Interviewer: One isoleucine on a helix of this target seems to sit at the centre of everything. What is the target, and what are we starting from? The two sequences are these.
Target, S100-A1-like protein from Pantherophis guttatus, possibly one domain of it: MPRQLERAMEIIINVFHQYSSKGGDKDKLSKKELKELLQKELGLETQKYPEGVDKIMRDLDQNGDGQVSFQEFVNLAVTVLITRNPSFSEET
Starting nanobody: QVQLVETGGGLVQPGGSLRLSCAASGFPFFLFGAGWARQVPGKGLEWVSYINAQGTARYQDSVKGRFTISRDNAKSTVYLQMNSLKPEDTAVYYCATFYIPLSTLEPRRSWGQGTQVTVSS

This is the structural model for those sequences.
Amino acid sequence: MPRQLERAMEIIINVFHQYSSKGGDKDKLSKKELKELLQKELGLETQKYPEGVDKIMRDLDQNGDGQVSFQEFVNLAVTVLITRNPSFSEET
Amino acid sequence: QVQLVETGGGLVQPGGSLRLSCAASGFPFFLFGAGWARQVPGKGLEWVSYINAQGTARYQDSVKGRFTISRDNAKSTVYLQMNSLKPEDTAVYYCATFYIPLSTLEPRRSWGQGTQVTVSS
Repeated sequence: MPRQLERAMEIIINVFHQYSSKGGDKDKLSKKELKELLQKELGLETQKYPEGVDKIMRDLDQNGDGQVSFQEFVNLAVTVLITRNPSFSEET
Repeated sequence: QVQLVETGGGLVQPGGSLRLSCAASGFPFFLFGAGWARQVPGKGLEWVSYINAQGTARYQDSVKGRFTISRDNAKSTVYLQMNSLKPEDTAVYYCATFYIPLSTLEPRRSWGQGTQVTVSS
């Protein structure tokens, strides 16, 4: 039985590939795939804020290829985790 | 680059109302919380209200029931509705956000330039 943290990491990888494997580069997320992942898996209302997703893409896409690597996705996931958890999110 | 621009300040009589707006740009605003602080003459800077990314609001005790914070993520804007204003509410009001740049993951705080609210007969 995998350790609890190893299971959590496997889930993150599987979710990423569920969306990245839909087309194009199977190991990266397109903008469309990222939008879908954020809406379905994190409940973010990306359809209401199309400029918000554009800003996310600009911030994440450091090599300018218009796609999001797994490591870049993890940065976004960490940010969402922190902003949603009061014990981690704010130090005024 | 991150910018916060406050509007809506002015001169009002005691008991009056004002609505402050803060337009945010340069970051994915809807992922982060935002709030208001004020610089009261002769005192330091104090937090007034904060709204997190999920829409949960908090208020300092002195403004509870009189002030309402809200956000419109489609417009990247946070608002402060100020009712039943008192002379003690006279201050420069600053919009602030606490955000995490996605490329560095180092938390940062950004401020606007402030808007003056004066409550006086």

Designer: That isoleucine is target Ile56. In the starting nanobody, Pro28, Phe30 and Leu31 from CDR1 and Leu102 from CDR3 all press against it. Around it lies a largely greasy surface that includes target Leu44, Leu60 and Leu76, while target Arg84 and a tail with Glu90 and Glu91 add charge at the edge. Every structure here, and every verdict of stronger, weaker or unchanged binding, is computed, not measured. Residue numbers simply count along each chain, not by an antibody scheme.

Interviewer: Start with CDR3. True or false: p.Ser103Arg with p.Arg109Thr strengthens binding to the target.

Designer: False; predicted binding gets weaker, and the parent stays. In the parent, Ser103 only grazes target Asp59, Gln62 and Asn75, while the Arg109 side chain hydrogen-bonds to the backbone of target Thr92. The mutant has no reliable modelled position, so its new contacts can't be read. Losing the Arg109 bond may matter, since threonine is shorter and uncharged, but the pair doesn't separate the two mutations.

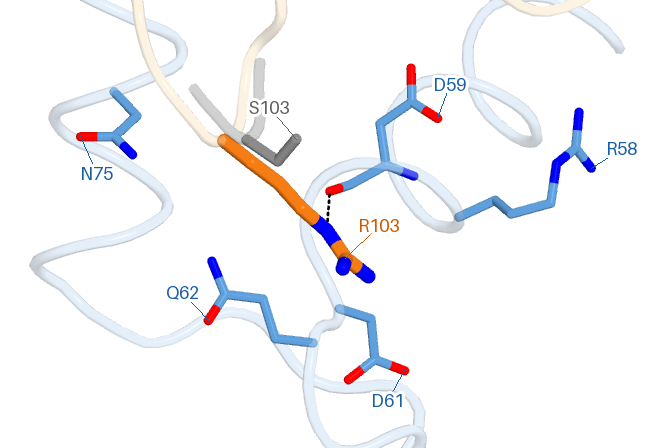
Close-up of p.Ser103Arg, old side chain gray, new one orange, with target Asp59, Gln62 and Asn75 in blue. Each close-up shows one of several predicted models, with close polar atoms joined by dashes; the text follows the consensus of the predictions, so the two can differ.

Interviewer: Is the mutant with p.Phe32Leu in CDR1 and p.Leu102Tyr in CDR3 predicted to strengthen or weaken binding?

Designer: Neither; predicted binding stays about the same, so the parent is kept. Phe32 packs on target Thr79 and Thr83, and Leu32 loses that hold. Tyr102 still covers target Asp59, Leu60, Leu76 and Thr79, but gives up Ile56 and the backbone hydrogen bond to Asn75. Elsewhere, binder Asn73 gains a hydrogen bond to target Tyr49 and Ile100 reaches Thr79, which perhaps offsets the losses.

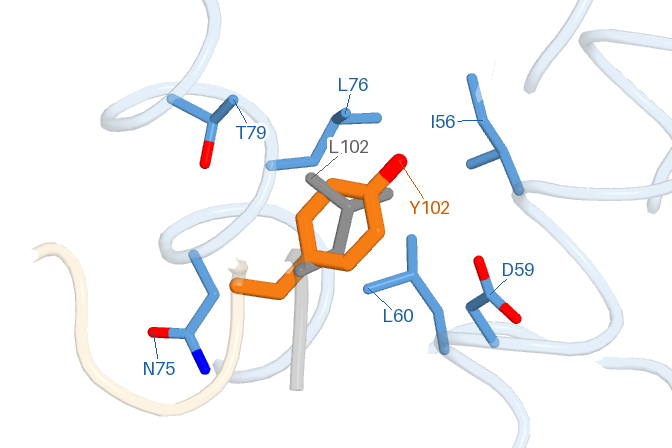
Close-up of p.Leu102Tyr with target Ile56, Leu60, Asn75 and Leu76.

Interviewer: Four mutations in CDR3 now: p.Phe98Trp, p.Ile100Gly, p.Ser103Gly and p.Arg109His. Is the set expected to be affinity-enhancing or affinity-reducing?

Designer: Expected to be reducing; the parent stands. Before the change, Ile100 packs on target Ile82, Arg109 holds Thr92, and Phe98 and Ser103 make only light contact. Afterwards the model finds no trustworthy placement for the mutant. Glycine has no side chain to fill the space against Ile82, a likely contributor, though four simultaneous mutations hide which one matters.

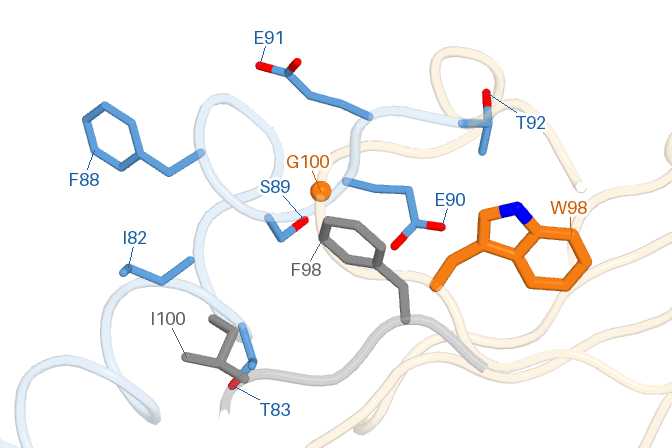
Close-up of p.Ile100Gly and p.Phe98Trp, the mutant laid onto the earlier design's pose, with target Ile82, Ser89 and Glu91.

Interviewer: If we make p.Phe30Met in CDR1 and p.Leu102Trp in CDR3, do we lose affinity?

Designer: Yes, predicted affinity falls, and the parent is unchanged. Phe30 rests on target Leu44, Tyr49, Gly52 and Ile56; Leu102 covers Ile56, Asp59, Leu60, Leu76 and Thr79 and bonds to Asn75 through its backbone. The mutant's position is too uncertain to show what replaces those contacts. Both newcomers are hydrophobic, so greasiness alone doesn't seem to be enough; tryptophan's bulk may be a problem at 102.

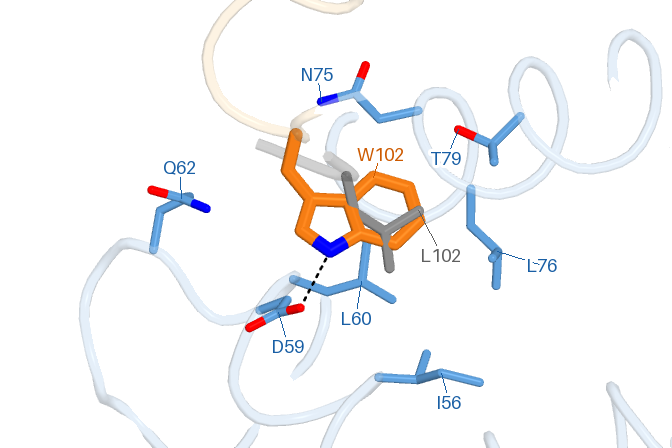
Close-up of p.Leu102Trp with target Ile56, Leu60, Leu76 and Thr79.

Interviewer: Does p.Pro28Val in CDR1, together with p.Ala53Asp in CDR2, confer improved recognition of the target?

Designer: Yes, predicted recognition improves, and this mutant becomes the parent, carrying Val28 and Asp53. Val28 keeps Pro28's packing on target Lys55 and Ile56 and adds Gly52. Ala53 has no steady partner, whereas Asp53 forms a salt bridge with target Arg84. Opposite charges make that a plausible source of the gain, though the valine may share in it.

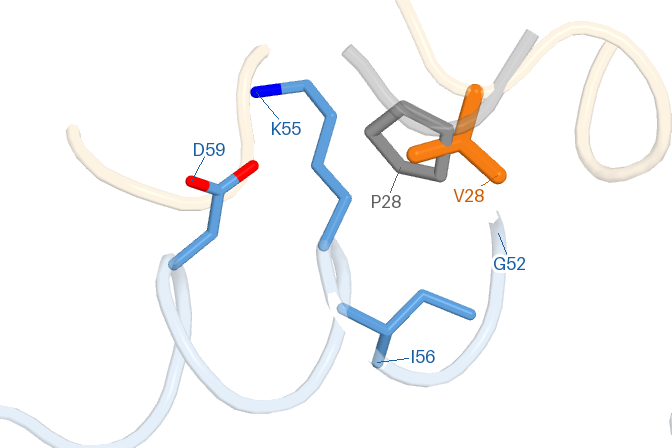
Close-up of p.Pro28Val with target Gly52, Lys55 and Ile56.

Interviewer: On that new parent, true or false: p.Gly26Ala in CDR1 with p.Arg58Lys in CDR2 strengthens binding.

Designer: False; predicted binding gets weaker, so Gly26 and Arg58 remain. Gly26 lightly touches target Lys55, and Ala26 loses even that. Binder Arg58 brushes target Pro86, while Lys58 packs on it properly. Binder Tyr50 and Asn52 also gain packing, on Ser89 and Arg84, but Phe32 loses Thr83. On balance the contacts don't explain the drop.

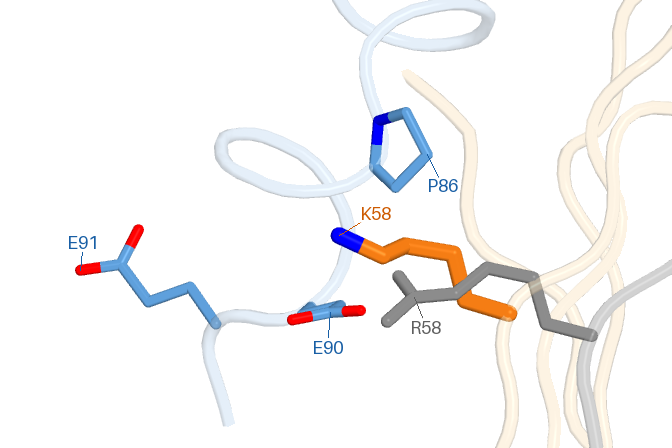
Close-up of p.Arg58Lys with target Pro86, Glu90 and Glu91.

Interviewer: Is the mutant with p.Tyr50Phe in CDR2 and p.Phe98Arg in CDR3 predicted to strengthen or weaken binding?

Designer: Neither; it is predicted to bind about as well, and the parent stays. Tyr50 has only a faint touch on target Thr83, which Phe50 drops. Phe98 packs on Thr83 and Ser89; Arg98 instead hovers by Phe88, Ser89, Glu90 and Glu91. Asp53 stops packing on Arg84, while Phe32 regains Thr79. An arginine near two glutamates is reasonable chemistry, but here its contact is light.

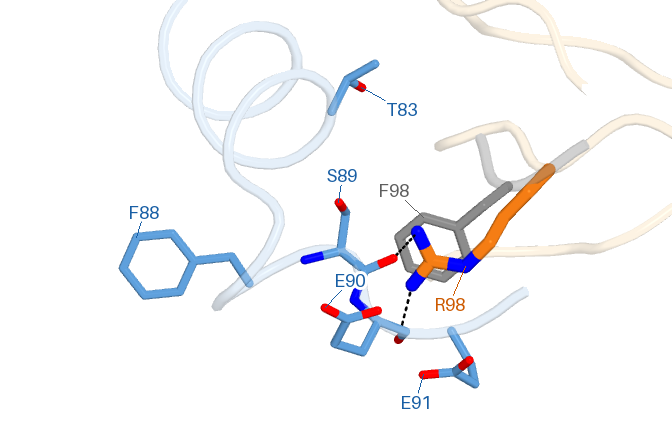
Close-up of p.Phe98Arg, paired with p.Tyr50Phe, with target Ser89, Glu90 and Glu91.

Interviewer: Keep Tyr50, then, and pair p.Phe98Arg with p.Ser103Arg. Enhancing or reducing?

Designer: Expected to be enhancing. This mutant becomes the parent, adding Arg98 and Arg103 to Val28 and Asp53. Arg98 now packs on target Glu91. Ser103 only grazes Asp59, but Arg103 packs on it and its side chain hydrogen-bonds to the backbone of target Arg58 and Asp59. Positive side chains beside acidic residues probably help, though the two mutations aren't separated.

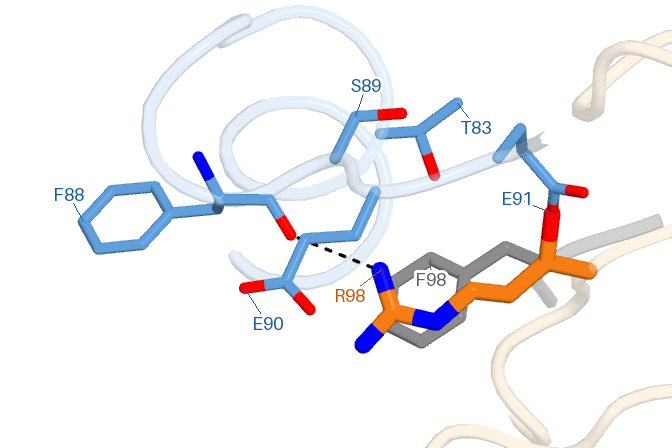
Close-up of p.Phe98Arg, paired with p.Ser103Arg, with target Thr83, Phe88 and Glu91.

Interviewer: If we make p.Asp53Glu in CDR2 and p.Leu105Met in CDR3, do we lose affinity?

Designer: Yes, affinity is predicted to fall; the parent holds. Met105 keeps Leu105's packing on target Asn75 and Val78. Glu53 carries the same charge as Asp53, yet it loses the salt bridge with Arg84 and packs on Thr83 instead. The extra length may place the charge badly. Val28, Phe30 and Gln54 also lose contacts, so the cause isn't certain.

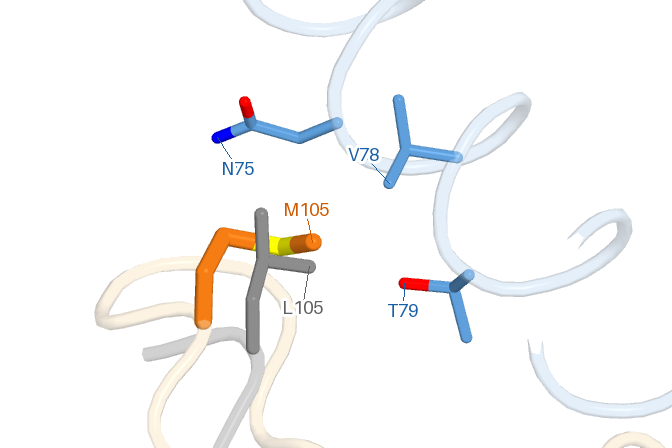
Close-up of p.Leu105Met with target Asn75, Val78 and Thr79.

Interviewer: Does combining p.Phe30Leu in CDR1 with p.Thr97Lys, p.Ile100Arg and p.Pro101Val in CDR3 confer improved recognition?

Designer: No, predicted recognition worsens by a large margin, and the parent remains. Phe30 packs on target Leu44, Tyr49, Gly52 and Ile56, and Ile100 on Thr79 and Ile82. Thr97 has no steady contact and Pro101 barely meets Thr79. The mutant can't be placed with confidence. A charged arginine where Ile100 meets Ile82 is a likely liability, but not an isolated one.

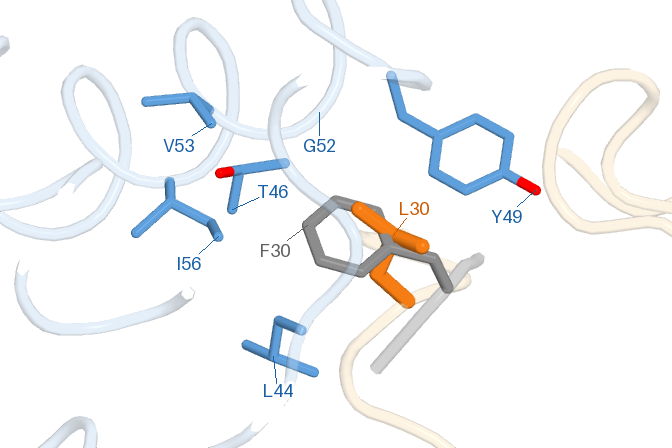
Close-up of p.Phe30Leu with target Leu44, Tyr49, Gly52 and Ile56.

Interviewer: Staying in CDR1, true or false: p.Phe27Ile, p.Val28Ala, p.Phe30Trp and p.Leu31Ile together strengthen binding.

Designer: False; predicted binding gets much weaker, and none of them is kept. Ile27 touches target Lys55 as lightly as Phe27 did, and Ile31 keeps Leu31's packing on Leu44 and Ile56. Trp30 even adds Thr46 and Val53. Ala28, however, retains only Lys55, losing Gly52 and Ile56, as its smaller side chain might suggest. That loss alone hardly accounts for so large a fall.

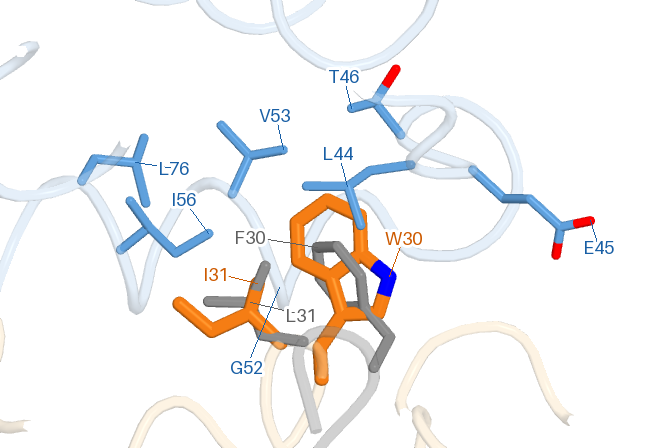
Close-up of p.Phe30Trp and p.Leu31Ile with target Leu44, Thr46, Val53 and Ile56.

Interviewer: Is the mutant with p.Asp53Thr in CDR2 and p.Leu102Ser in CDR3 predicted to strengthen or weaken binding?

Designer: Predicted to weaken it, and severely; the parent stays. Thr53 has no charge to pair with target Arg84, so the salt bridge goes. Ser102 keeps the backbone hydrogen bond to Asn75 and adds hydrogen bonds to Asp59, but loses all of Leu102's packing on Ile56, Leu60, Leu76 and Thr79. Small, polar serine probably suits that greasy patch poorly, though both mutations may contribute.

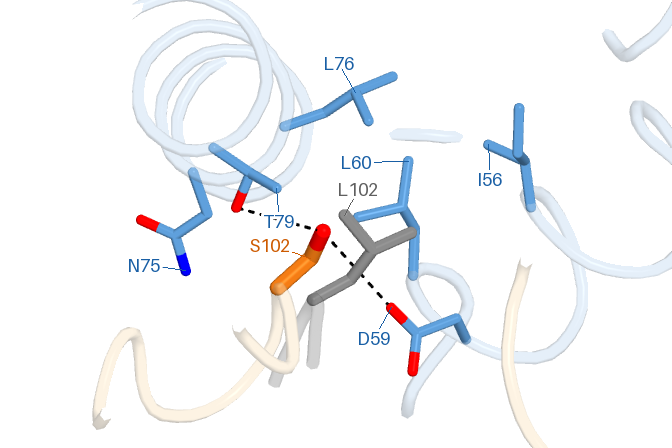
Close-up of p.Leu102Ser with target Ile56, Asp59, Leu60 and Leu76.

Interviewer: Take p.Phe30Trp again, now with p.Arg103Glu in CDR3. Enhancing or reducing?

Designer: Expected to be reducing, so Phe30 and Arg103 stay. Trp30 keeps every target residue Phe30 packs on and adds Val53. Arg103 bonds to the target backbone at Arg58 and Asp59; Glu103 puts a negative charge close to the negative Asp59. That repulsion is the likelier culprit, although tryptophan isn't cleared.

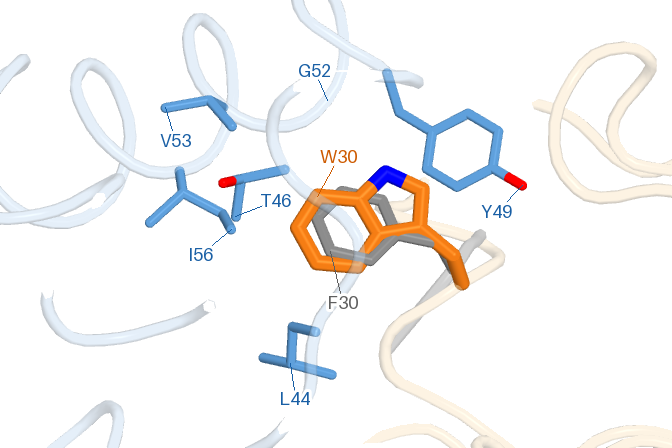
Close-up of p.Phe30Trp, paired with p.Arg103Glu, with target Tyr49, Gly52, Val53 and Ile56.

Interviewer: If we make p.Val28Pro, p.Asp53Pro, p.Arg98Phe and p.Arg103Ser, do we lose affinity?

Designer: Yes, a large predicted loss, and the parent is untouched. Three of these restore starting residues, while Pro53 is new. The parent's Val28 packs on target Gly52, Lys55 and Ile56, Asp53 pairs with Arg84, Arg98 meets Glu91 and Arg103 holds Asp59. The mutant has no dependable pose. Removing three charged side chains plausibly hurts, but their shares can't be divided.

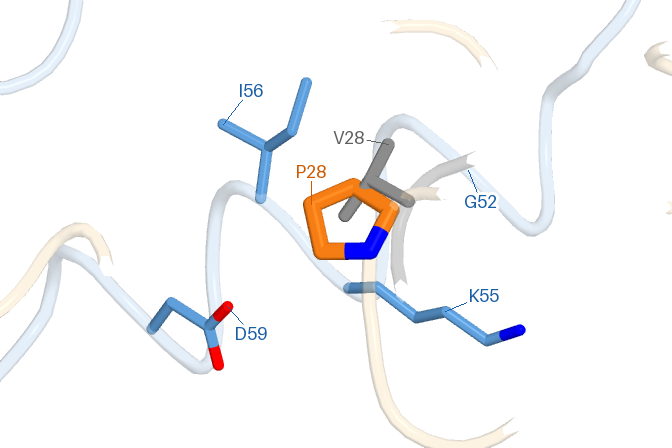
Close-up of p.Val28Pro with target Gly52, Lys55 and Ile56.

Interviewer: Does p.Tyr50Phe in CDR2 with p.Arg98Phe in CDR3 confer improved recognition?

Designer: No, recognition is predicted to worsen, and the parent is retained. Position 50 has no steady contact with either residue. Arg98 packs on target Glu91, while Phe98 shifts to Ser89 and Glu90. Giving up a positive charge beside acidic residues is the simplest explanation, though Phe50 comes along with it.

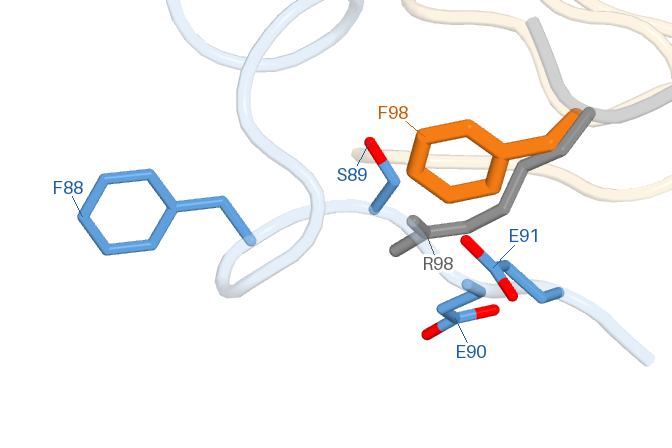
Close-up of p.Arg98Phe with target Ser89, Glu90 and Glu91.

Interviewer: True or false: p.Phe32Tyr and p.Ala34Val in CDR1, p.Tyr50Phe in CDR2 and p.Pro107Ser in CDR3 together strengthen binding.

Designer: True, predicted binding improves by a large margin. All four join the parent. Tyr32 keeps Phe32's packing on target Thr79 and Thr83, and Phe50 now packs on Ser89. Neither Val34 nor Ser107 steadily touches the target, and nor did the residues they replace. Leu31 gains Leu76 and a backbone hydrogen bond to Thr83, and framework Trp47 gains Glu91. These contacts only partly explain so big a gain, and no single mutation can claim it.

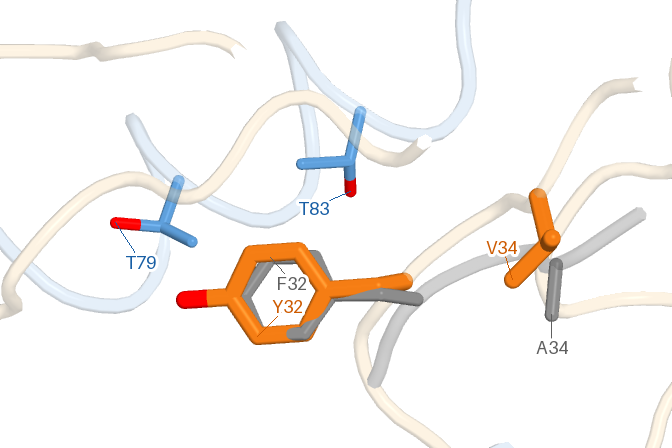
Close-up of p.Phe32Tyr and p.Ala34Val with target Thr79 and Thr83.

Interviewer: On that parent, is the mutant with p.Tyr32Thr in CDR1 and p.Arg98Tyr in CDR3 predicted to strengthen or weaken binding?

Designer: Predicted to weaken it greatly, so the parent stays. Tyr32 packs on target Thr79 and Thr83; Thr32 barely reaches Thr83, probably because it is smaller and lacks an aromatic ring. Arg98 has only light contacts in this parent, and Tyr98 actually packs on Ser89. Trp47 loses Glu91, and the Asn52 side chain loses its bond to the backbone of Arg84. The two mutations remain entangled.

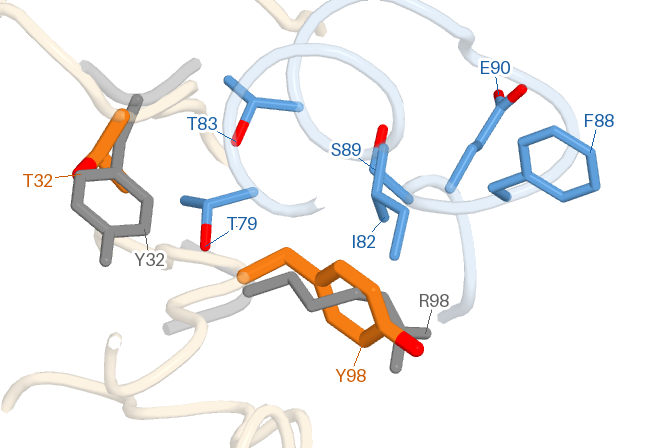
Close-up of p.Arg98Tyr and p.Tyr32Thr with target Thr79, Thr83 and Ser89.

Interviewer: And p.Leu31Phe in CDR1, p.Gln54Tyr in CDR2, and p.Arg103Val with p.Leu105Ser in CDR3: enhancing or reducing?

Designer: Expected to be strongly reducing; the parent is kept. Leu31 packs on target Leu44, Ile56 and Leu76, and Gln54 on Arg84, with a side-chain bond to the backbone of Gly43. Arg103 holds Asp59, Gln62 and Asn75, and Leu105 packs on Asn75 and Val78. No confident arrangement emerges for the mutant. Valine can't replace arginine's charge, and serine is a poor greasy contact, but the blame stays shared.

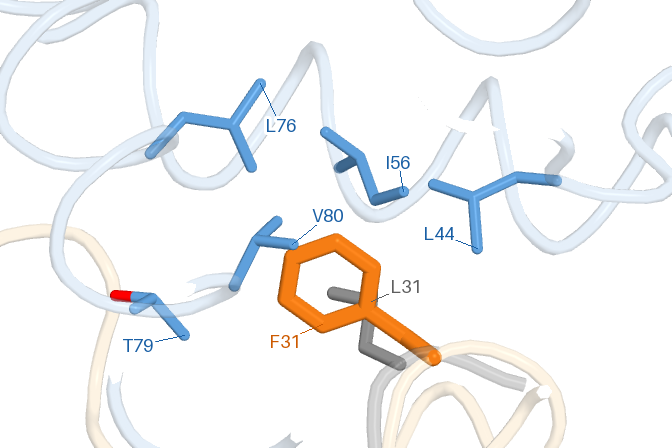
Close-up of p.Leu31Phe with target Leu44, Ile56 and Leu76.

Interviewer: Which design is best overall?

Designer: The parent we have just kept, predicted to bind far better than the starting nanobody. It carries p.Pro28Val, p.Phe32Tyr, p.Ala34Val, p.Tyr50Phe, p.Ala53Asp, p.Phe98Arg, p.Ser103Arg and p.Pro107Ser.
Final nanobody: QVQLVETGGGLVQPGGSLRLSCAASGFVFFLYGVGWARQVPGKGLEWVSFINDQGTARYQDSVKGRFTISRDNAKSTVYLQMNSLKPEDTAVYYCATRYIPLRTLESRRSWGQGTQVTVSS

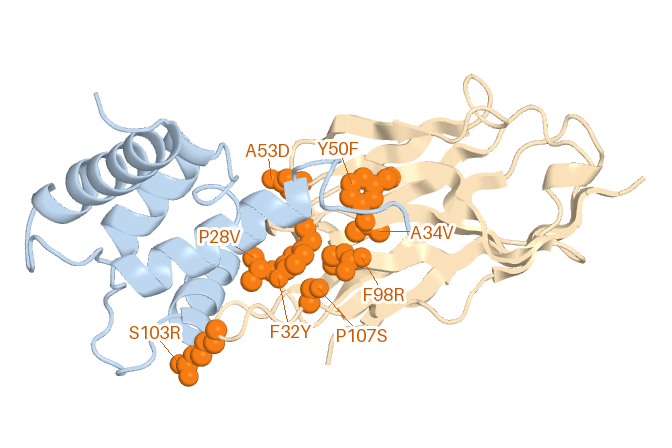
The whole final complex, target pale blue and binder pale orange, with the side chains that differ from the start as orange spheres.

Interviewer: So what does this target want from a binder?

Designer: The predictions favor a greasy core with charge at its rim. Around target Ile56, keep Val28, Phe30, Leu31 and Leu102, with Ile100 and Leu105 extending the packing to Ile82 and Val78. At 102, tyrosine comes out level alongside another mutation, while the mutants with tryptophan or serine do worse. At 30, methionine, leucine and tryptophan appear only in losing combinations, so phenylalanine is the safe choice, not a proven optimum.

At 32, an aromatic side chain looks sensible against Thr79 and Thr83, though leucine is tolerated in one pair. At 53, aspartate suits Arg84; glutamate, threonine and proline all appear in weaker mutants. At 103, arginine suits the Asp59 region, and glutamate there is best avoided. Arginine at 98 is favored near the acidic tail, but less firmly, since its contacts are light in the final design. Arg58 also forms a salt bridge with Glu91 there, and Arg109 seems worth keeping, as both mutants that replace it do worse.

Phe50 is context-dependent: it appears in mutants that come out level, worse and far better. What to avoid is putting polar or charged residues into the greasy core, or acidic ones beside Asp59. Most of these mutations travel in groups, so each lesson is a predicted preference that single mutations would still need to test.